The binder in this exercise, a nanobody, covers a surface made of one face of a helix, the neighbouring strands and their loops. That surface belongs to an Arm DNA-binding domain-containing protein from Bacteroidota, and the sequence used may be just one domain of it.

Target: MRTDSTLGINFFVRKKRNDPSIYDIYVRITVKKERAEISIKRDIPVCKWDKIRGKAFPTSRTMEDLNAYLDTVYGEILNFHRELHMERSSIRLGGTGEDMGY

Starting nanobody: QVQLVESGGGLVQAGGSLRLSCAASGYISDYWFFGWFRQAPGKEREGVAAMFLRFDLMLYADSVKGRFTISRDKGKNTVYLQMDSLKPEDTATYYCAASRLYYGSGGNRQWGQGTQVTVSS

In silico complex, binder last:
Amino acid sequence: MRTDSTLGINFFVRKKRNDPSIYDIYVRITVKKERAEISIKRDIPVCKWDKIRGKAFPTSRTMEDLNAYLDTVYGEILNFHRELHMERSSIRLGGTGEDMGY
Amino acid sequence: QVQLVESGGGLVQAGGSLRLSCAASGYISDYWFFGWFRQAPGKEREGVAAMFLRFDLMLYADSVKGRFTISRDKGKNTVYLQMDSLKPEDTATYYCAASRLYYGSGGNRQWGQGTQVTVSS
């Protein structure tokens, strides 16, 4: 059971409900068998998202700035995971990733 | 810069409840999360609960999930830790912490002075 505190952090996208040319960006956080999916309140044209790498294609300053924001989100979650001493104790997700609506 | 002031610690019997408060003052707009940490004598400080301010995300240590609840009052810049079903093992000094989004020299985290929680059997 020593591996049950593994943290997963993955960015993914969903097409905006009323505009299929736009993705809304989410983060999936996984701890053990639990996960939360949370809007990061950013969107991106579907053609500018790299689904394989889970980030924007870095083709403009705006896309590079978005990727920097994604890196900040990732780093803060990872830093807190380390502070909870994940290797010696389990953590559980307390909040739910809720769709913020349309 | 933010100043963090904890309150609400004390002595309580096992099975009891306490509510810790962490009042934040100063420039808070660059902060990404508030969290609660604890340290018992002779042990490393450990995270208890965190709230990420830009997401609706809370994380809990497994030892406290279902018993502790982090929440906040946006109007007062105050974060709470409701601690229910307290056990002697929860005895520790509890610290509030906040982290900034932006880099500065030194650490990214501001800490309160701590408040003692003692749970007797």
């Amino acid at each position: 059971m020593r591996t049950d505190s593994t943290l997963g952090i993955n960015f993914f996208v969903r097409k905006k409900r009323n505009d299929p040319s736009i993705y809304d960006i989410y983060v999936r956080i996984t701890v053990k068998k639990e996960r939360a999916e949370i809007s990061i309140k950013r969107d991106i044209p579907v053609c500018k998202w790299d689904k394989i790498r889970g980030k924007a294609f870095p083709t403009s300053r705006t896309m590079e700035d978005l990727n920097a924001y994604l890196d900040t989100v990732y780093g803060e979650i990872l830093n807190f995971h380390r502070e909870l001493h994940m290797e010696r104790s389990s953590i559980r997700l307390g909040g739910t990733g809720e769709d913020m609506g349309y | 810069q933010v100043q963090l002031v904890e309150s609400g610690g004390g002595l309580v019997q096992a099975g009891g409840s306490l509510r810790l408060s962490c009042a934040a003052s100063g420039y808070i707009s660059d902060y990404w999360f508030f969290g609660w940490f604890r340290q018992a004598p002779g042990k490393e400080r450990e995270g208890v609960a965190a709230m990420f301010l830009r997401f609706d995300l809370m994380l809990y240590a497994d030892s406290v999930k279902g018993r502790f609840t982090i929440s906040r009052d946006k109007g007062k810049n105050t974060v709470y830790l409701q601690m229910d079903s307290l056990k002697p093992e929860d005895t520790a000094t509890y610290y509030c912490a906040a982290s900034r989004l932006y880099y500065g020299s030194g650490g990214n985290r501001q800490w309160g002075q701590g408040t003692q929680v003692t749970v007797s059997s």

All structures and effects on binding described here are computed predictions, not laboratory measurements. Residues are numbered sequentially along each chain, not by an antibody scheme. Each step mutates the parent sequence, meaning the best nanobody so far, and is judged against it.

What does R109N, in CDR3, do to the starting design? It ranks worse and is dropped. The model cannot place the nanobody reliably with either residue, so contacts offer no explanation.

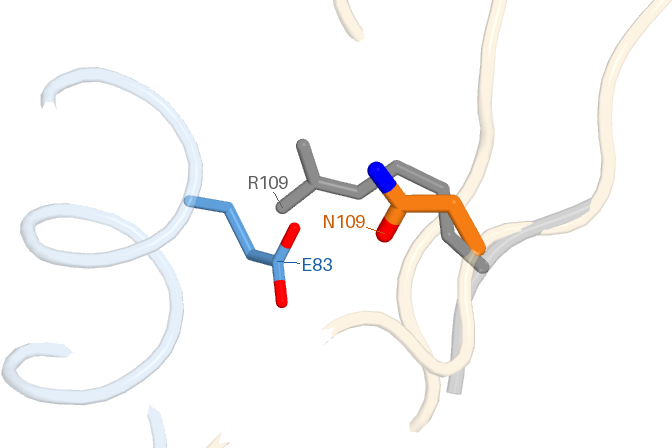
R109N near target E83, with the old side chain gray, the new one orange and target residues blue. Throughout, dashed lines are the polar contacts of just the one model drawn; the description keeps to bonds found in a majority of the models.

How does S99K, also in CDR3, fare? This mutation ranks better and enters the parent sequence. Where the placement was uncertain, the lysine now forms a salt bridge with target E83. A long, positive side chain plausibly gives the nanobody a foothold on this acidic part of the helix.

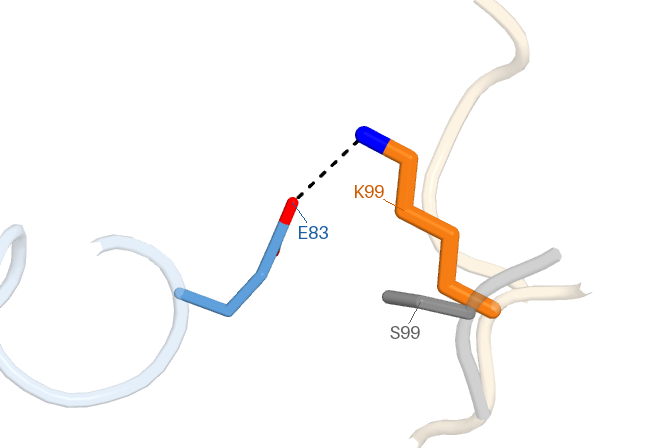
S99K beside target E83.

What happens with F52V in CDR2? The design ranks worse, so F52 stays. The phenylalanine lies against target E76 and F80, whereas with valine no dependable binding arrangement emerges. The smaller side chain probably cannot cover the same stretch of helix.

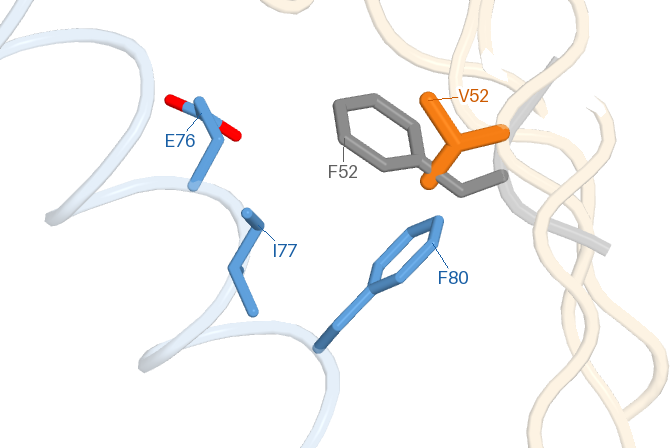
F52V with target E76, I77 and F80.

How does the CDR2 pair D56G+M58L compare? It ranks better, and both mutations are kept. The old residues only graze the target between R92 and G95. Now binder G56 makes a main-chain hydrogen bond with target G94, while binder L58 makes one with target R92 and rests against G94. This resembles pairing along a strand edge, though neither mutation can be credited alone.

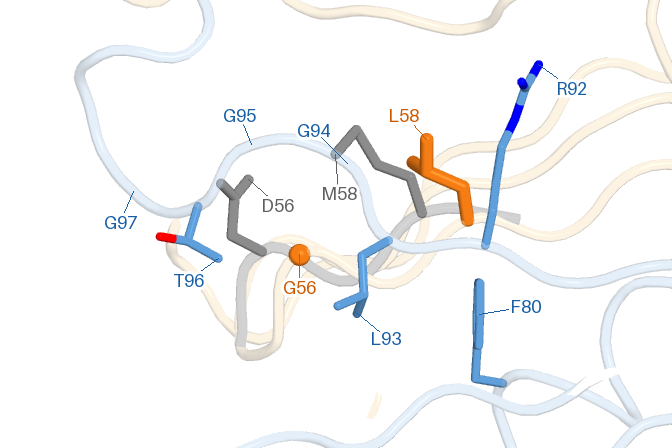
D56G+M58L alongside target residues R92 to G97.

What comes of F55M in the same loop? It ranks far worse and is set aside. The phenylalanine sits among target I38, V73 and I77; methionine touches I40 and V73 instead. The nanobody also moves, and its F33 loses contact with target E83. In this arrangement, the ring may be helping to hold the binder in place.

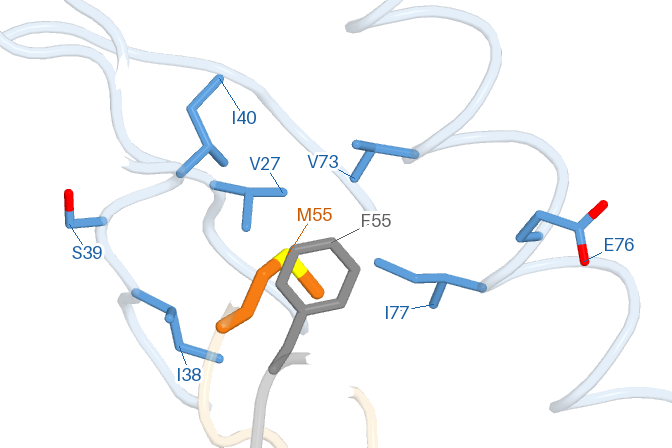
F55M among target I38, I40, V73 and I77.

What is the effect of F33S in CDR1? The result ranks far better and becomes the parent sequence. Phenylalanine contacts target F80, E83 and L84, while serine hydrogen-bonds to target E76. The nanobody resettles, bringing its Y31 against target R42 and Y69 and its F37 against target F80. Removing the bulky ring seems to permit a better overall fit.

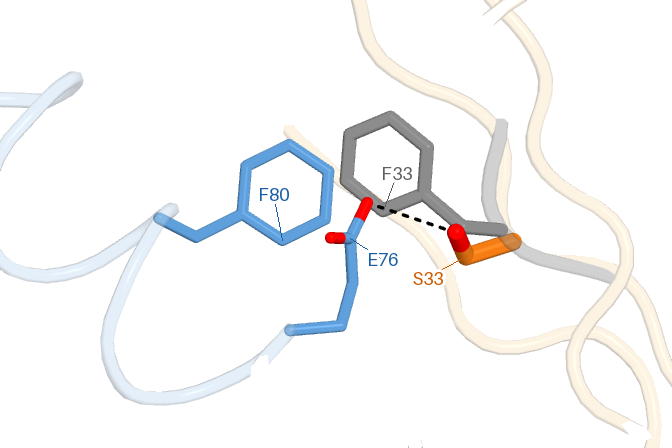
F33S with target E76 and F80.

Where does Y102F+G106R, in CDR3, leave the design? It ranks far worse, and neither mutation is retained. Binder Y102 leans on target R42 and Y69, and G106 brushes target T72, but neither replacement keeps a consistent contact. The binder is displaced and loses its Y31 contacts and the S33 hydrogen bond. Either the missing hydroxyl or the added arginine could be responsible.

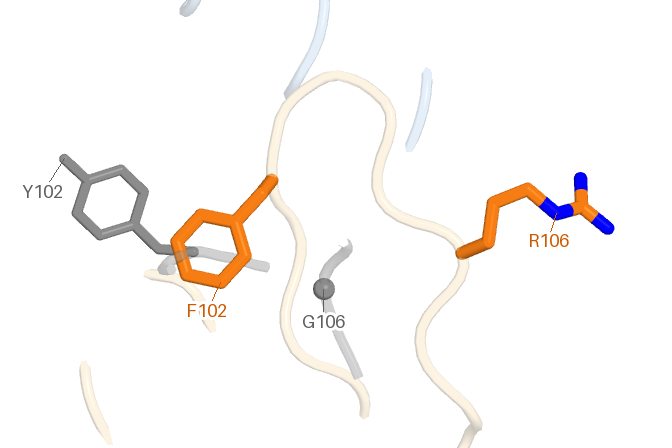
Y102F+G106R, with no target residue near enough to be drawn.

What about Y31T+Y102G, spanning CDR1 and CDR3? The pair ranks far worse and is discarded. Both tyrosines lie against target R42 and Y69. Their small replacements only skim target E76, with G102 also near target N79, and the nanobody slips out of position. Lost aromatic surface is a likely cause, but this step cannot divide the blame.

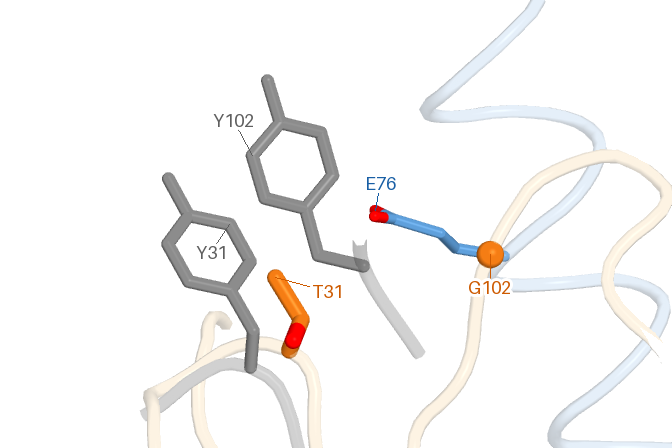
Y31T+Y102G near target E76.

How does R109H perform? Histidine ranks far worse, leaving arginine in place. In the current parent sequence, R109 forms salt bridges with target E76 and E83 and lies across target F80. Shorter and mostly uncharged, histidine merely touches E83, and the binder reorients. The site appears to need both reach and positive charge.

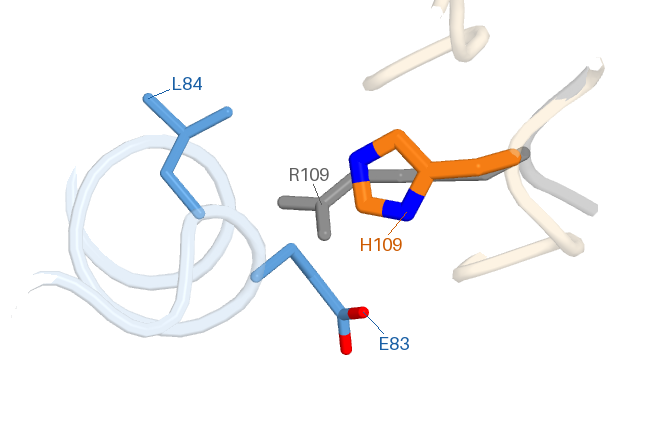
R109H beside target E83 and L84.

What follows from S33R? The design ranks far worse, and serine remains. Arginine trades the hydrogen bond to target E76 for contact with target F80 and a salt bridge to E83. However, the binder moves and its Y31 leaves target R42 and Y69. As with phenylalanine here, bulk seems to cost more than the local contacts return.

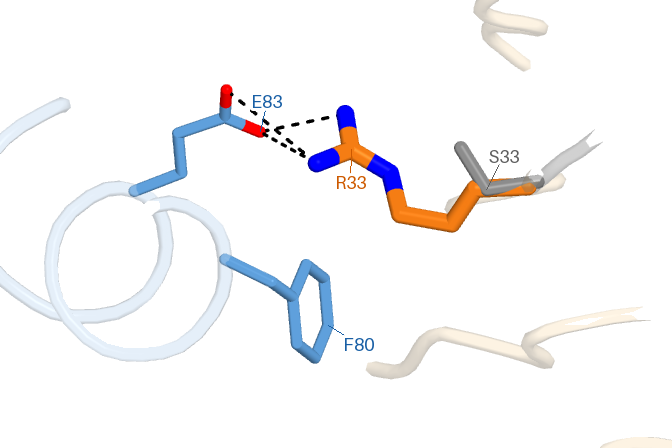
S33R with target F80 and E83.

How does L59Y in CDR2 turn out? It ranks far worse and is not carried forward. Leucine nestles against target F80, M86 and I91. Tyrosine keeps F80 and I91 and reaches H81 and L84, but loses M86. The larger ring probably pushes the nanobody aside, as binder Y31 loses its partners and binder R54 its hydrogen bond to the target K41 backbone.

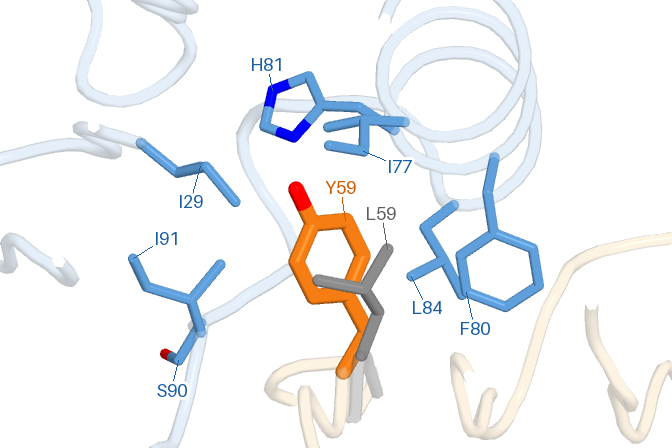
L59Y among target F80, H81, L84 and I91.

What does Y31T do alone? It ranks far worse, so the tyrosine stays. Threonine gives up target R42 and Y69 for a glancing contact with E76, and the repositioned binder loses its S33 hydrogen bond. This mutation is thus enough to cause a large drop without Y102G, suggesting that the ring at 31 anchors the arrangement.

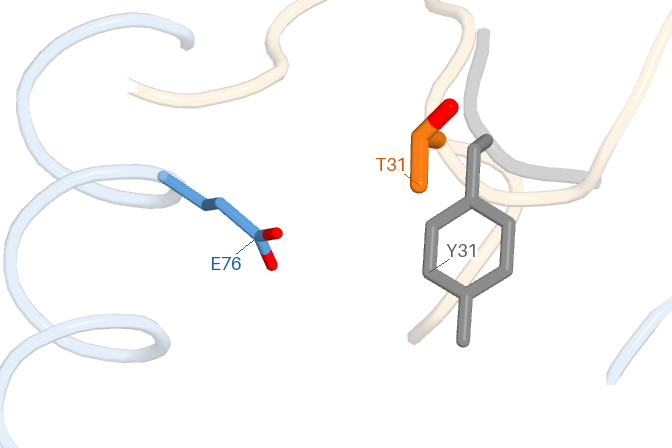
Y31T near target E76.

How is S33D received? Aspartate ranks far worse and is rejected. It replaces the serine's hydrogen bond with a negative charge close to the equally negative target E76. Repulsion plausibly drives the accompanying movement, which again separates binder Y31 from target R42 and Y69.

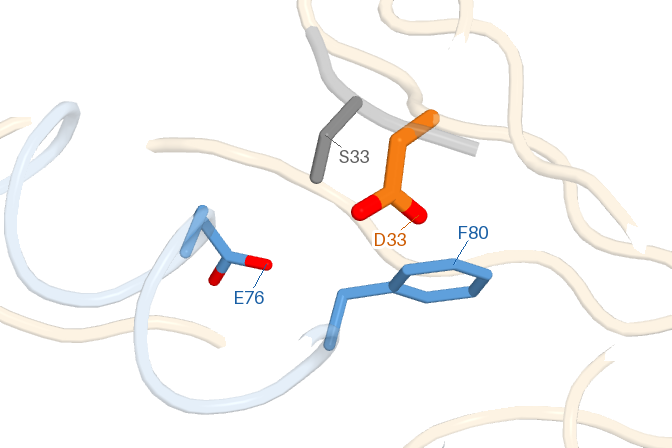
S33D beside target E76 and F80.

What does F55M do in the present parent sequence? This time it ranks better and is adopted. Both side chains contact target I38 and I40, so the differences lie elsewhere: binder G56, Y60 and D62 gain hydrogen bonds to the backbone of target G94, S90 and E87, respectively. With F33S having reseated the nanobody, flexible methionine may let this edge settle. The same mutation can give opposite outcomes in different backgrounds.

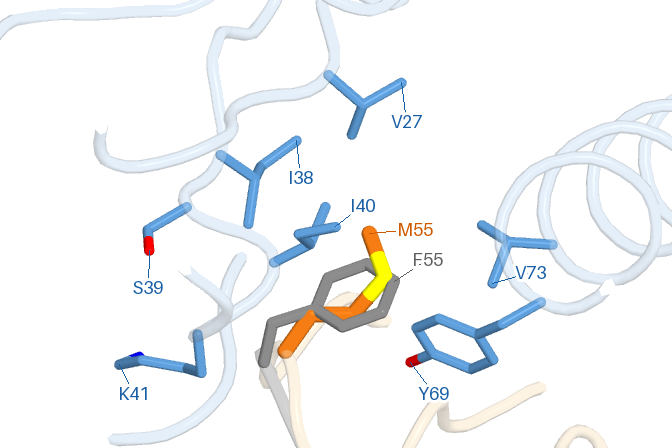
F55M with target I38, I40, Y69 and V73.

What is the outcome of G104A in CDR3? It ranks about the same, and the parent sequence is unchanged. Glycine has no consistent partner, and alanine only brushes target A68 and T72. The position appears peripheral enough that a methyl group matters little.

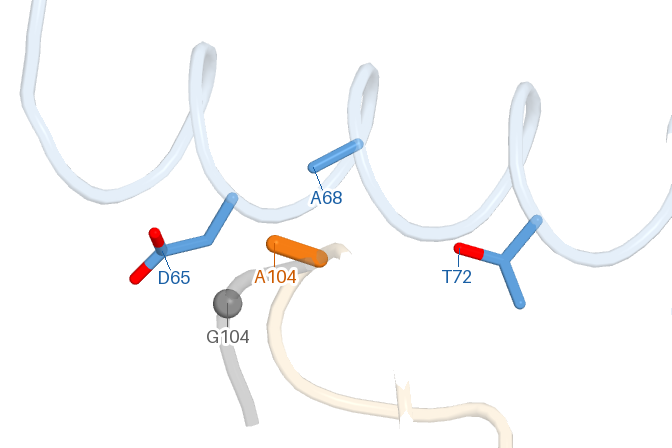
G104A near target D65, A68 and T72.

How does L57D in CDR2 compare? It ranks far worse and is left out. Leucine rests against target I29 and I77, while aspartate forms a salt bridge with target R92. The binder changes position, and its G56 and L58 lose their main-chain hydrogen bonds. The new charge pair apparently cannot replace a hydrophobic anchor that supports the backbone pairing.

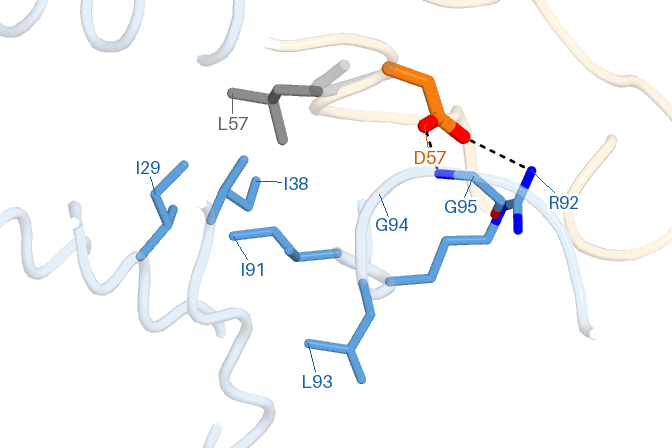
L57D with target I29, I38 and I91 to G95.

The best design overall carries F33S+F55M+D56G+M58L+S99K. It ranks far better than the starting nanobody, and its interface is predicted with confidence.

Final nanobody: QVQLVESGGGLVQAGGSLRLSCAASGYISDYWSFGWFRQAPGKEREGVAAMFLRMGLLLYADSVKGRFTISRDKGKNTVYLQMDSLKPEDTATYYCAAKRLYYGSGGNRQWGQGTQVTVSS

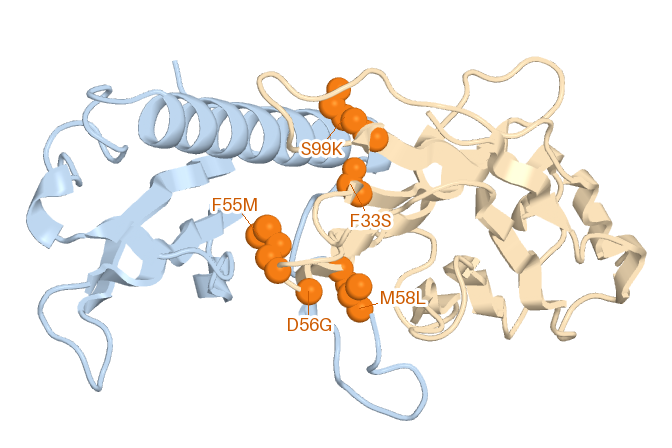
The final complex, with the target pale blue, the binder pale orange and side chains that differ from the start shown as orange spheres.

So what does this target want from a binder? Along the helix, the predictions favor a long, positive R109 reaching target E76 and E83, and a small, neutral S33 hydrogen-bonding to E76. They also favor lysine at binder position 99, which ends up against target E76 rather than E83. Aromatic binder residues provide broad contact: Y31 against target R42 and Y69, and F52 against target E76, I77 and F80. Binder Y102 also meets target Y69, although it is never mutated alone.

Beside the helix, the predictions favor aliphatic side chains in CDR2: L57 against target I29 and I77, L59 against target F80, M86 and I91, and, once serine occupies 33, M55 against target I38 and I40. Binder G56, L58 and Y60 pair their backbone with target G94, R92 and S90.

The changes to avoid, according to these models, are bulk or negative charge at binder position 33, small replacements at 31 or 52, shorter neutral residues at 109, aspartate at 57 and tyrosine at 59. A new salt bridge is no predicted gain when it unseats the rest of the interface.